Side-chain preferences of a minibinder against a Shewanella type III secretion chaperone

The starting design is a 69-residue minibinder that lies against a type III secretion system chaperone from Shewanella, pairing a strand with one of the target's and draping a long loop over a neighbouring helix. All structures and binding effects described here are computed predictions rather than measurements.

Target sequence: MMRRFNLLVQELNNAYGIENMIHDEENSCWLTFNRNITVKLQYIDEGEQLTLLGIVGELPEVCNEKIALNLLHENFNWIGTGGGTLSVSPDNRKIYFGYIENIQTIDFVRLQNLLINFVGNCEKWQKYIMEMMNDGYAKVENKQSTEQFITLRG

Starting binder sequence: RERISTLPAGVAFPTEGPLRDVDGPRVRVQRTVYEEDGRRIEVELIETVRLLPDGAPLIDLDLYRRVLN

Predicted structure:
């Protein structure tokens, strides 16, 4: 519910010692972590969902099939993504890492620890995507074990 | 100590206190200890918050792991 989202955002403000967060819309806010990780927190009324969305890269102007297949392979069965999802926006060339959970199960302790792990995952995906784009043949191995997939679930 | 990207499985920080001011930038250090394979392991989170000129917060989250003696 919207009230719960607003309370969680207020607690984030308190925990980080900030007076105001940047808001994109009434039901969302943007935060910047580790200098270059932009994360959107958004409440979706339908199904009472909290979403986290992070920008982790950008498709090249000339995108080949291997790049798309690698992203799909990494999404397989949520094992490599720790319960999250890699996606590409239909409206721009950005690559996103996303996570969705029912807000009813999220208290502030959960939210803090979820954010720590979400940001860490975004860092890993940014590195993975940068290496994939630089290699041209997309030889990317996720050196992190299955810990990522367990960590997002708490 | 070793920098890590995500929390070890089953490890979480408690809901303790607001940021504690230290001389200089706003910084908070949180630590928790867990046991793995008969060893005690400390996880440390260092949170640093700075404000951009427009008031937007920049948040650094740094996680570290070390084995305790």
């Amino acid at each position: 519910m919207m009230r719960r989202f607003n309370l969680l955002v207020q607690e984030l403000n308190n925990a980080y010692g900030i007076e105001n967060m940047i808001h994109d819309e009434e039901n969302s806010c943007w935060l910047t972590f580790n200098r270059n990780i932009t994360v959107k927190l958004q409440y979706i009324d339908e199904g009472e969902q909290l979403t986290l969305l992070g920008i982790v890269g950008e498709l090249p102007e000339v995108c080949n099939e291997k790049i798309a297949l690698n992203l799909l392979h990494e999404n397989f069965n949520w094992i490599g993504t720790g319960g999250g999802t890699l996606s590409v926006s239909p409206d721009n060339r950005k690559i996103y890492f996303g996570y969705i959970e029912n807000i009813q199960t999220i208290d502030f302790v959960r939210l803090q620890n979820l954010l720590i792990n979400f940001v860490g995952n975004c860092e890993k995906w940014q590195k993975y995507i940068m290496e994939m784009m630089n290699d041209g043949y997309a030889k990317v191995e996720n050196k992190q074990s299955t810990e990522q997939f367990i960590t997002l679930r708490g | 100590r070793e920098r890590i990207s995500t929390l070890p499985a089953g490890v979480a920080f408690p809901t303790e206190g607001p940021l504690r001011d230290v001389d200089g930038p706003r910084v908070r250090v949180q630590r928790t200890v867990y046991e793995e394979d008969g060893r005690r392991i400390e996880v440390e989170l260092i949170e640093t918050v700075r404000l951009l000129p427009d008031g937007a917060p920049l948040i650094d989250l740094d996680l570290y792991r070390r084995v305790l003696n």

In the binder's third strand, Ile59 and Leu61 form backbone hydrogen bonds with the target's Thr32 and Asn34, and their side chains rest on its Phe33. Binder residues Leu7, Phe13, Leu45, Leu61 and Leu63 gather around the target's helical Ile116, while Leu19, Val49 and Ile59 meet its Tyr16. The binder's Arg3 forms a salt bridge with target Glu123. Each trial mutates the incumbent, the best design so far, and is compared with it.

Where Phe13→Lys/Leu19→Phe/Leu45→Glu is made, the binder's predicted affinity slips. Lys13 keeps the backbone hydrogen bond to target Asn113, and Phe19 touches the same residues as the leucine did. Lys13 and Glu45 both still reach target Ile116, so the cost may lie in setting charged groups against a hydrocarbon side chain.

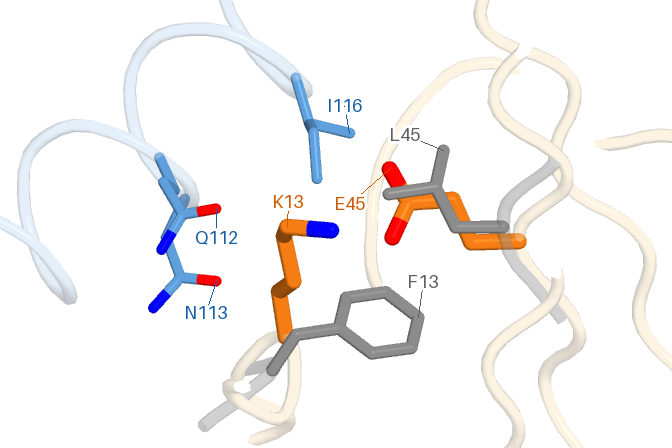
Phe13→Lys and Leu45→Glu beside target Gln112, Asn113 and Ile116, with old side chains in gray, new ones in orange and the target in blue. Here and below, any dashes link polar atoms that lie close in one sampled model; only those that persist from model to model count as bonds in the text.

For Thr6→Ala/Phe13→Leu/Leu58→Val, the model expects binding to hold about level. Ala6 leaves the target's Asn117 and Gly120 for its Ile150, Leu13 keeps its backbone bond but loses Ile116, and Val58 stays on Thr32. The binder's Arg3 salt bridge also goes. The contacts do not explain why these losses cost so little, and the incumbent stays.

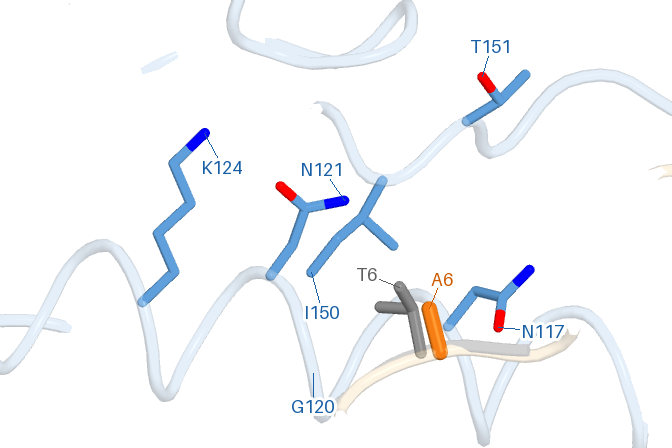
Thr6→Ala with target Asn117, Gly120 and Ile150.

Were the binder to take on Leu63→Ala, the predicted result would be a loss of binding. Leucine reaches from the third strand to target Ile116, whereas alanine makes no lasting contact. As this is the only mutation, it suggests that nonpolar cover of Ile116 matters.

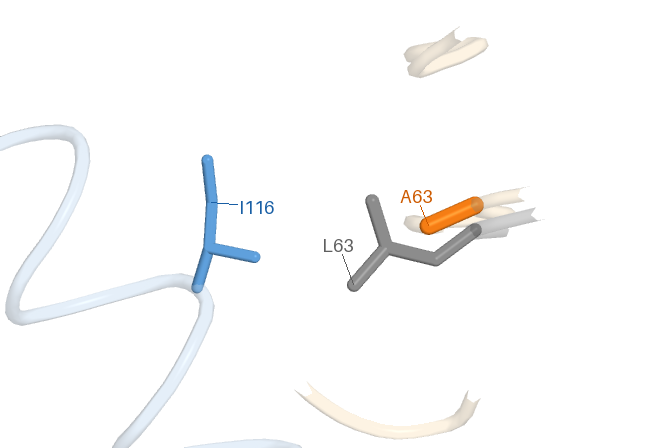
Leu63→Ala beside target Ile116.

With Arg26→Lys/Glu47→Ile/Thr48→Val, predicted affinity climbs. Lys26 preserves the arginine's hydrogen bond to the backbone of target Gly17, and position 48 stays off the interface. In the second strand, Glu47 only grazes target Tyr16, but Ile47 settles against it. Trading a carboxylate for hydrocarbon beside an aromatic ring is a plausible source of the gain, although it is not tested alone. All three mutations pass into the new incumbent.

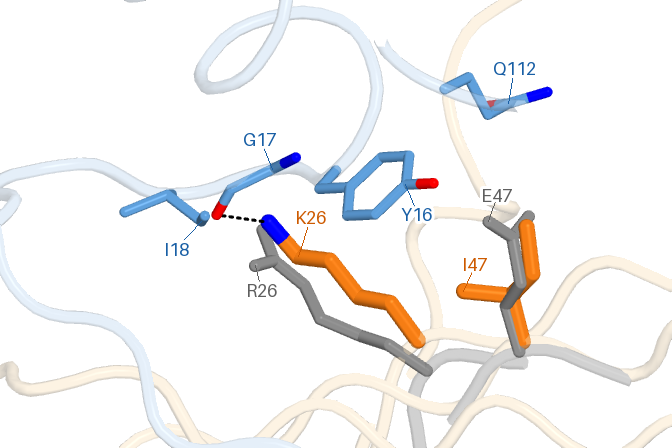
Arg26→Lys and Glu47→Ile near target Tyr16 and Gly17.

For Arg3→Phe/Ile59→Arg/Asp60→Ala, the model expects binding to fall sharply. The complex cannot be placed with confidence, so only the old contacts offer clues. Phenylalanine cannot replace the salt bridge to target Glu123, and Arg59 brings charge where isoleucine lay on the target's Tyr16 and Phe33. Either could contribute, while Asp60 had little contact to lose.

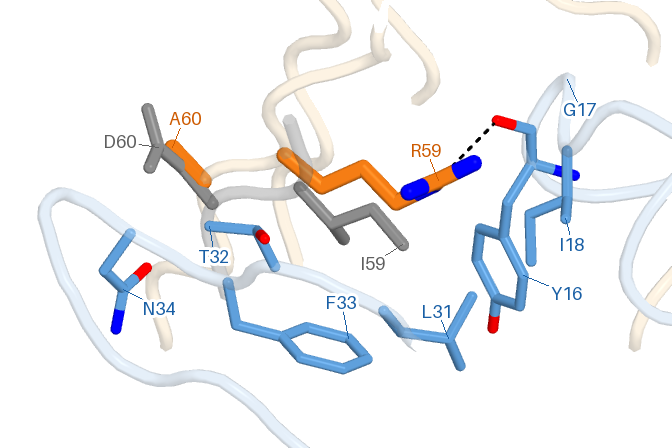
Ile59→Arg and Asp60→Ala with target Tyr16, Thr32, Phe33 and Asn34.

Were the binder to adopt Leu19→Lys/Leu45→Phe/Ile47→Val, the model would anticipate weaker binding. Phe45 stays on target Ile116 and reaches Gln112. Val47 still touches target Tyr16, but Lys19 leaves it, as does the binder's Ile59. Thinner nonpolar cover of that ring may account for the decline.

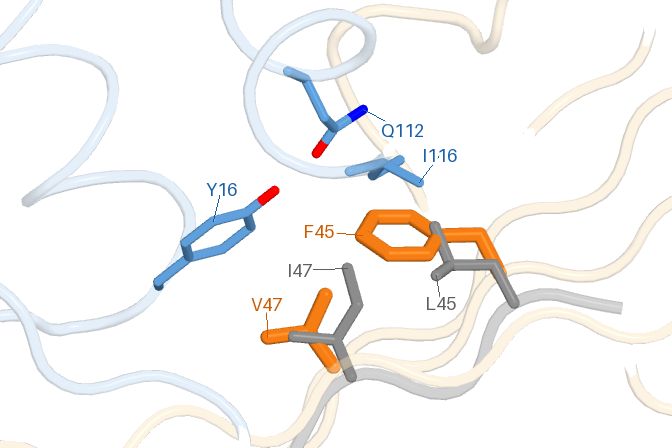
Leu45→Phe and Ile47→Val with target Tyr16, Gln112 and Ile116.

Where Arg28→Lys/Leu45→Phe/Ile47→Tyr is made, computed affinity drops steeply. No reliable arrangement of the complex emerges. Aromatic rings replace the aliphatic side chains that met the target's Ile116 and Tyr16, so crowding is conceivable, but there are no new contacts to confirm it.

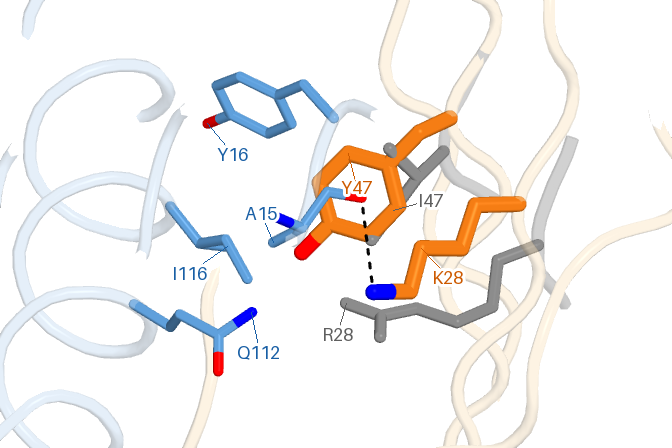
Ile47→Tyr and Arg28→Lys with target Ala15, Tyr16, Gln112 and Ile116.

For Ala12→His, the model expects binding to stay much the same. In the long loop, histidine leans on target Asn113, which alanine only brushes, and the binder's Phe13 and Glu16 pick up target Ile116 and Phe108 respectively. Added contact need not bring a predicted benefit, and the histidine is not kept.

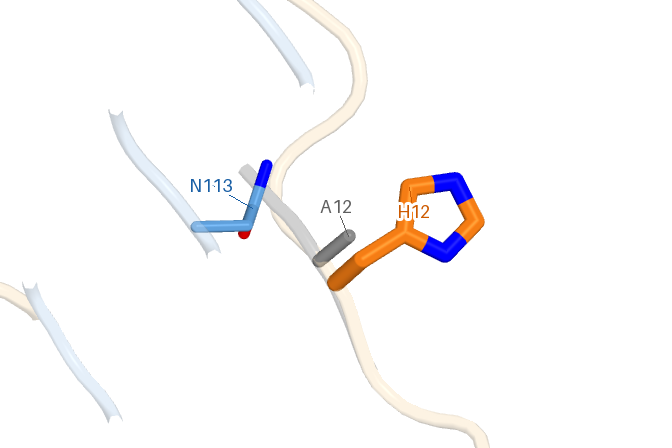
Ala12→His beside target Asn113.

Were Leu7→Phe/Leu45→Tyr/Ile59→Trp introduced, the predicted result would be a large loss of binding. Trp59 preserves the strand pairing and extends to the target's Leu12 and Ile18, and Tyr45 remains on Ile116. Phe7, however, gives up the leucine's packing on target Asn113, Ile116 and Asn117, keeping only its backbone bond. The larger rings may be unseating the loop from the helix.

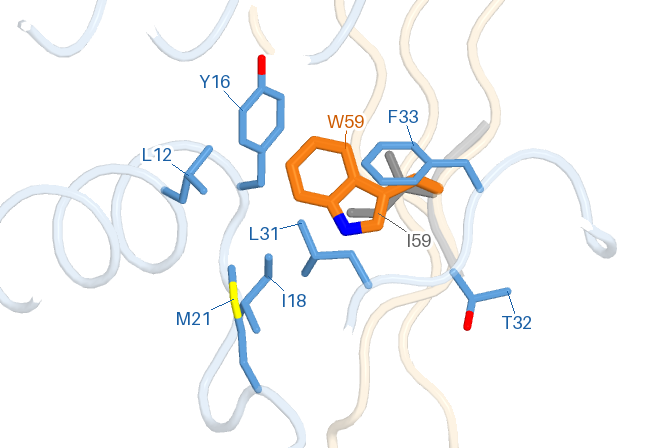
Ile59→Trp among target Leu12, Tyr16, Ile18, Thr32 and Phe33.

With Ser5→Asn/Leu45→Tyr/Leu58→Met, predicted affinity falls a long way. Tyr45 again meets target Ile116, and Met58 adds Arg35 to its contact with Thr32. Ser5 fits against the target's Gly120 and Lys124, whereas Asn5 only skims the helix, and the binder's Arg3 and Thr6 lose contacts there too. Glycine lets a partner approach closely, which may favor a small side chain at position 5, though Tyr45 could share the blame.

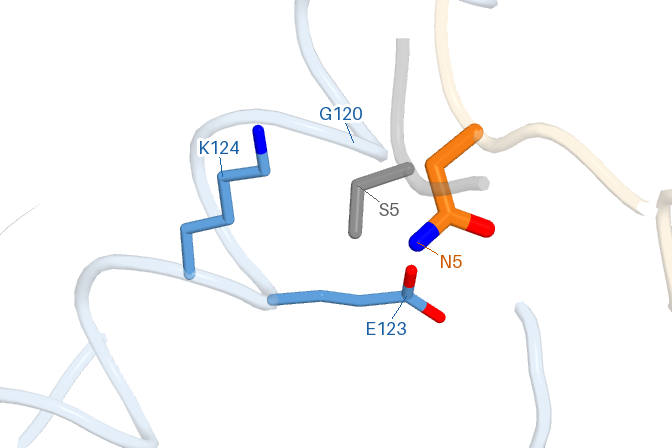
Ser5→Asn near target Gly120, Glu123 and Lys124.

For Thr6→Ala/Val11→Tyr/Thr15→Ser, the model expects binding to weaken. Tyr11 gains a backbone bond to target Asn113, while Ser15 largely withdraws from Phe108. Ala6 again turns to target Ile150 and cannot supply the threonine's hydrogen bond to Lys124, and the binder's Ser5 and Leu7 also lose packing on the helix. Since Ala6 was tolerated in other company, it cannot simply be held responsible.

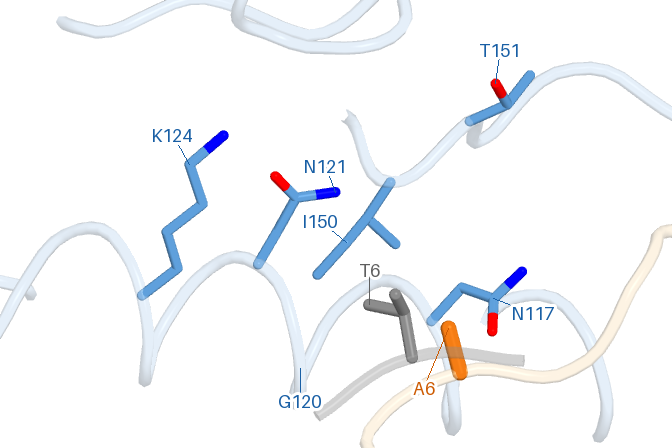
Thr6→Ala with target Asn117, Gly120, Lys124 and Ile150.

Were the binder to carry Ala56→Val/Leu58→Phe/Leu61→Ala, a severe loss of binding would be expected. In the third strand, Val56 loses target Ile22, and Phe58 lies on Thr32 and Arg35. Ala61 keeps the backbone bond to target Asn34 but no longer spans Phe33 and Ile116. A gap between these hydrophobic residues is a likely cost, consistent with the effect of shortening Leu63.

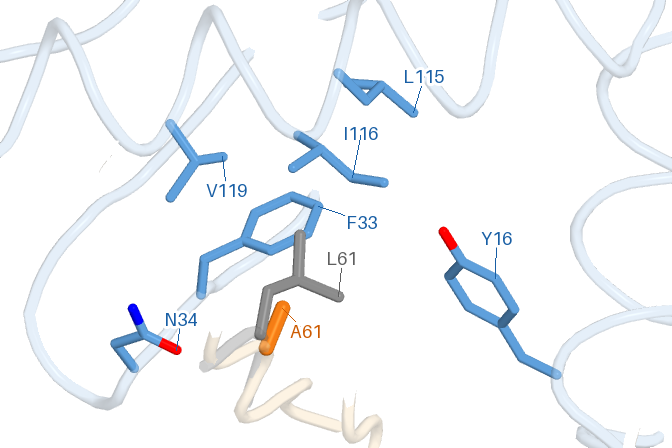
Leu61→Ala with target Phe33, Asn34 and Ile116.

Where Arg28→Phe is made, modelled affinity declines. In the first strand, arginine only brushes the target's Tyr16 and Gln112, whereas phenylalanine sits on Tyr16. Elsewhere the binder gains contact with Ile116 and Val119, while its Ser5 leaves Gly120. The contacts offer no clear explanation, although a bulky ring may fit poorly here.

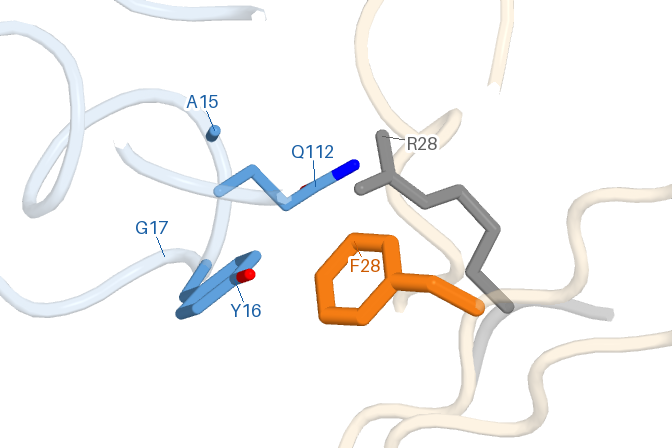
Arg28→Phe near target Ala15, Tyr16 and Gln112.

For Ala12→Ser/Thr15→Ser/Glu16→Val, the model expects binding to rise. Ser12 rests on target Asn113, Ser15 lets go of Phe108, and Val16 takes over that ring, whereas Glu16 had no lasting contact. A nonpolar partner for Phe108 is an attractive explanation, since contact from position 12 brought no gain earlier and Ser15 also appeared in a design predicted to be weaker. No mutation is isolated, however, and all three enter the new incumbent.

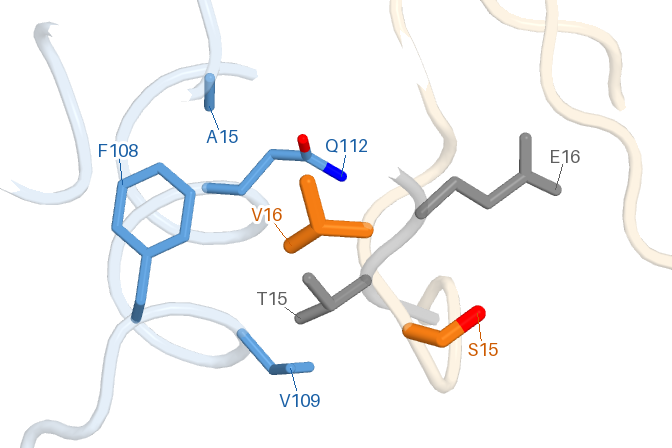
Glu16→Val and Thr15→Ser with target Phe108, Val109 and Gln112.

Were Leu7→Asn/Arg28→Trp/Ile47→Tyr adopted, the prediction would be much weaker binding. Polar Asn7 loses the leucine's packing on target Ile116 and Asn117, along with its backbone bond, and the binder's Phe13 and Val16 come away from their partners. Trp28 finds no stable contact, whereas this incumbent's arginine bonds to the backbone of target Ala15. Tyr47 still meets Tyr16. The pattern suggests a loosened loop, possibly compounded by bulk in the strands.

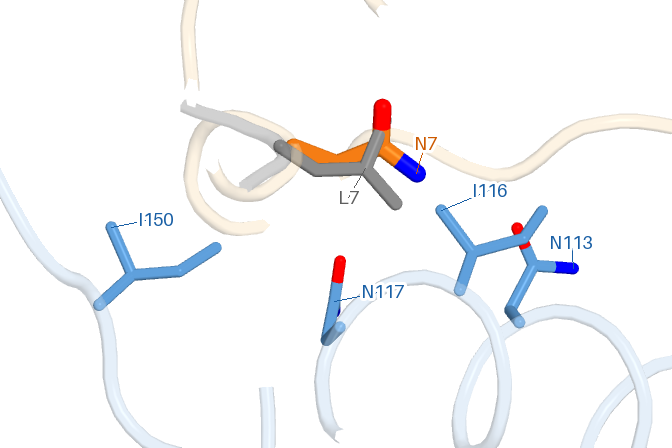
Leu7→Asn near target Asn113, Ile116, Asn117 and Ile150.

With Arg28→Val, predicted affinity improves. Valine surrenders the hydrogen bond to target Ala15 and lies against Tyr16, while the binder's Ile59 leaves that ring. Phenylalanine also reached Tyr16 from here, in an earlier incumbent, yet fared worse, so the advantage probably lies in a compact, β-branched side chain suited to a strand. The mutation is kept.

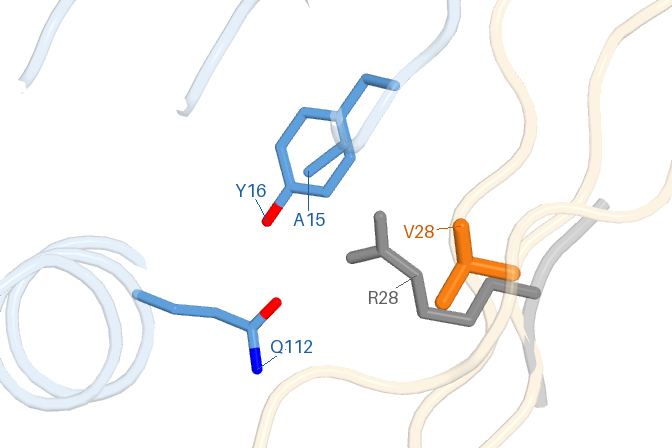
Arg28→Val near target Ala15, Tyr16 and Gln112.

This design is the best overall, with a confidently modelled interface and far better predicted binding than the start. It carries Ala12→Ser/Thr15→Ser/Glu16→Val/Arg26→Lys/Arg28→Val/Glu47→Ile/Thr48→Val.

Final binder sequence: RERISTLPAGVSFPSVGPLRDVDGPKVVVQRTVYEEDGRRIEVELIIVVRLLPDGAPLIDLDLYRRVLN

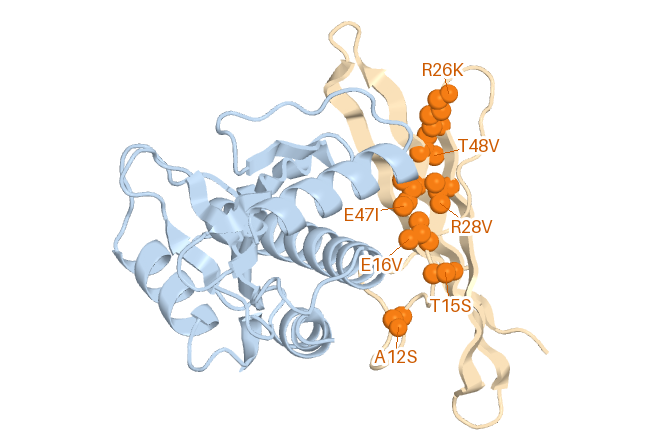
The final complex, with the target in pale blue, the binder in pale orange and side chains that differ from the start as orange spheres.

Against this target, the predictions favor a paired strand flanked by close-fitting nonpolar side chains. Binder Ile59 and Leu61 hold the backbone pairing at target Thr32 and Asn34 and cover Phe33, while leucines at 7, 45, 61 and 63 join Phe13 around target Ile116. Target Tyr16 appears best served by aliphatic partners, namely Leu19, Val28, Ile47 and Val49, and target Phe108 by a small hydrophobic residue such as Val16. Small polar residues at binder positions 5 and 6 suit the helix around target Gly120 and Lys124, with Arg3 facing Glu123.

The predictions disfavor shortening Leu61 or Leu63, placing charged or polar groups against the hydrophobic patches, and putting aromatic rings at binder positions 7, 28, 45, 47 or 59. The evidence is firmest at positions 28 and 63, which were mutated alone, and the rest is inferred from mutations made together.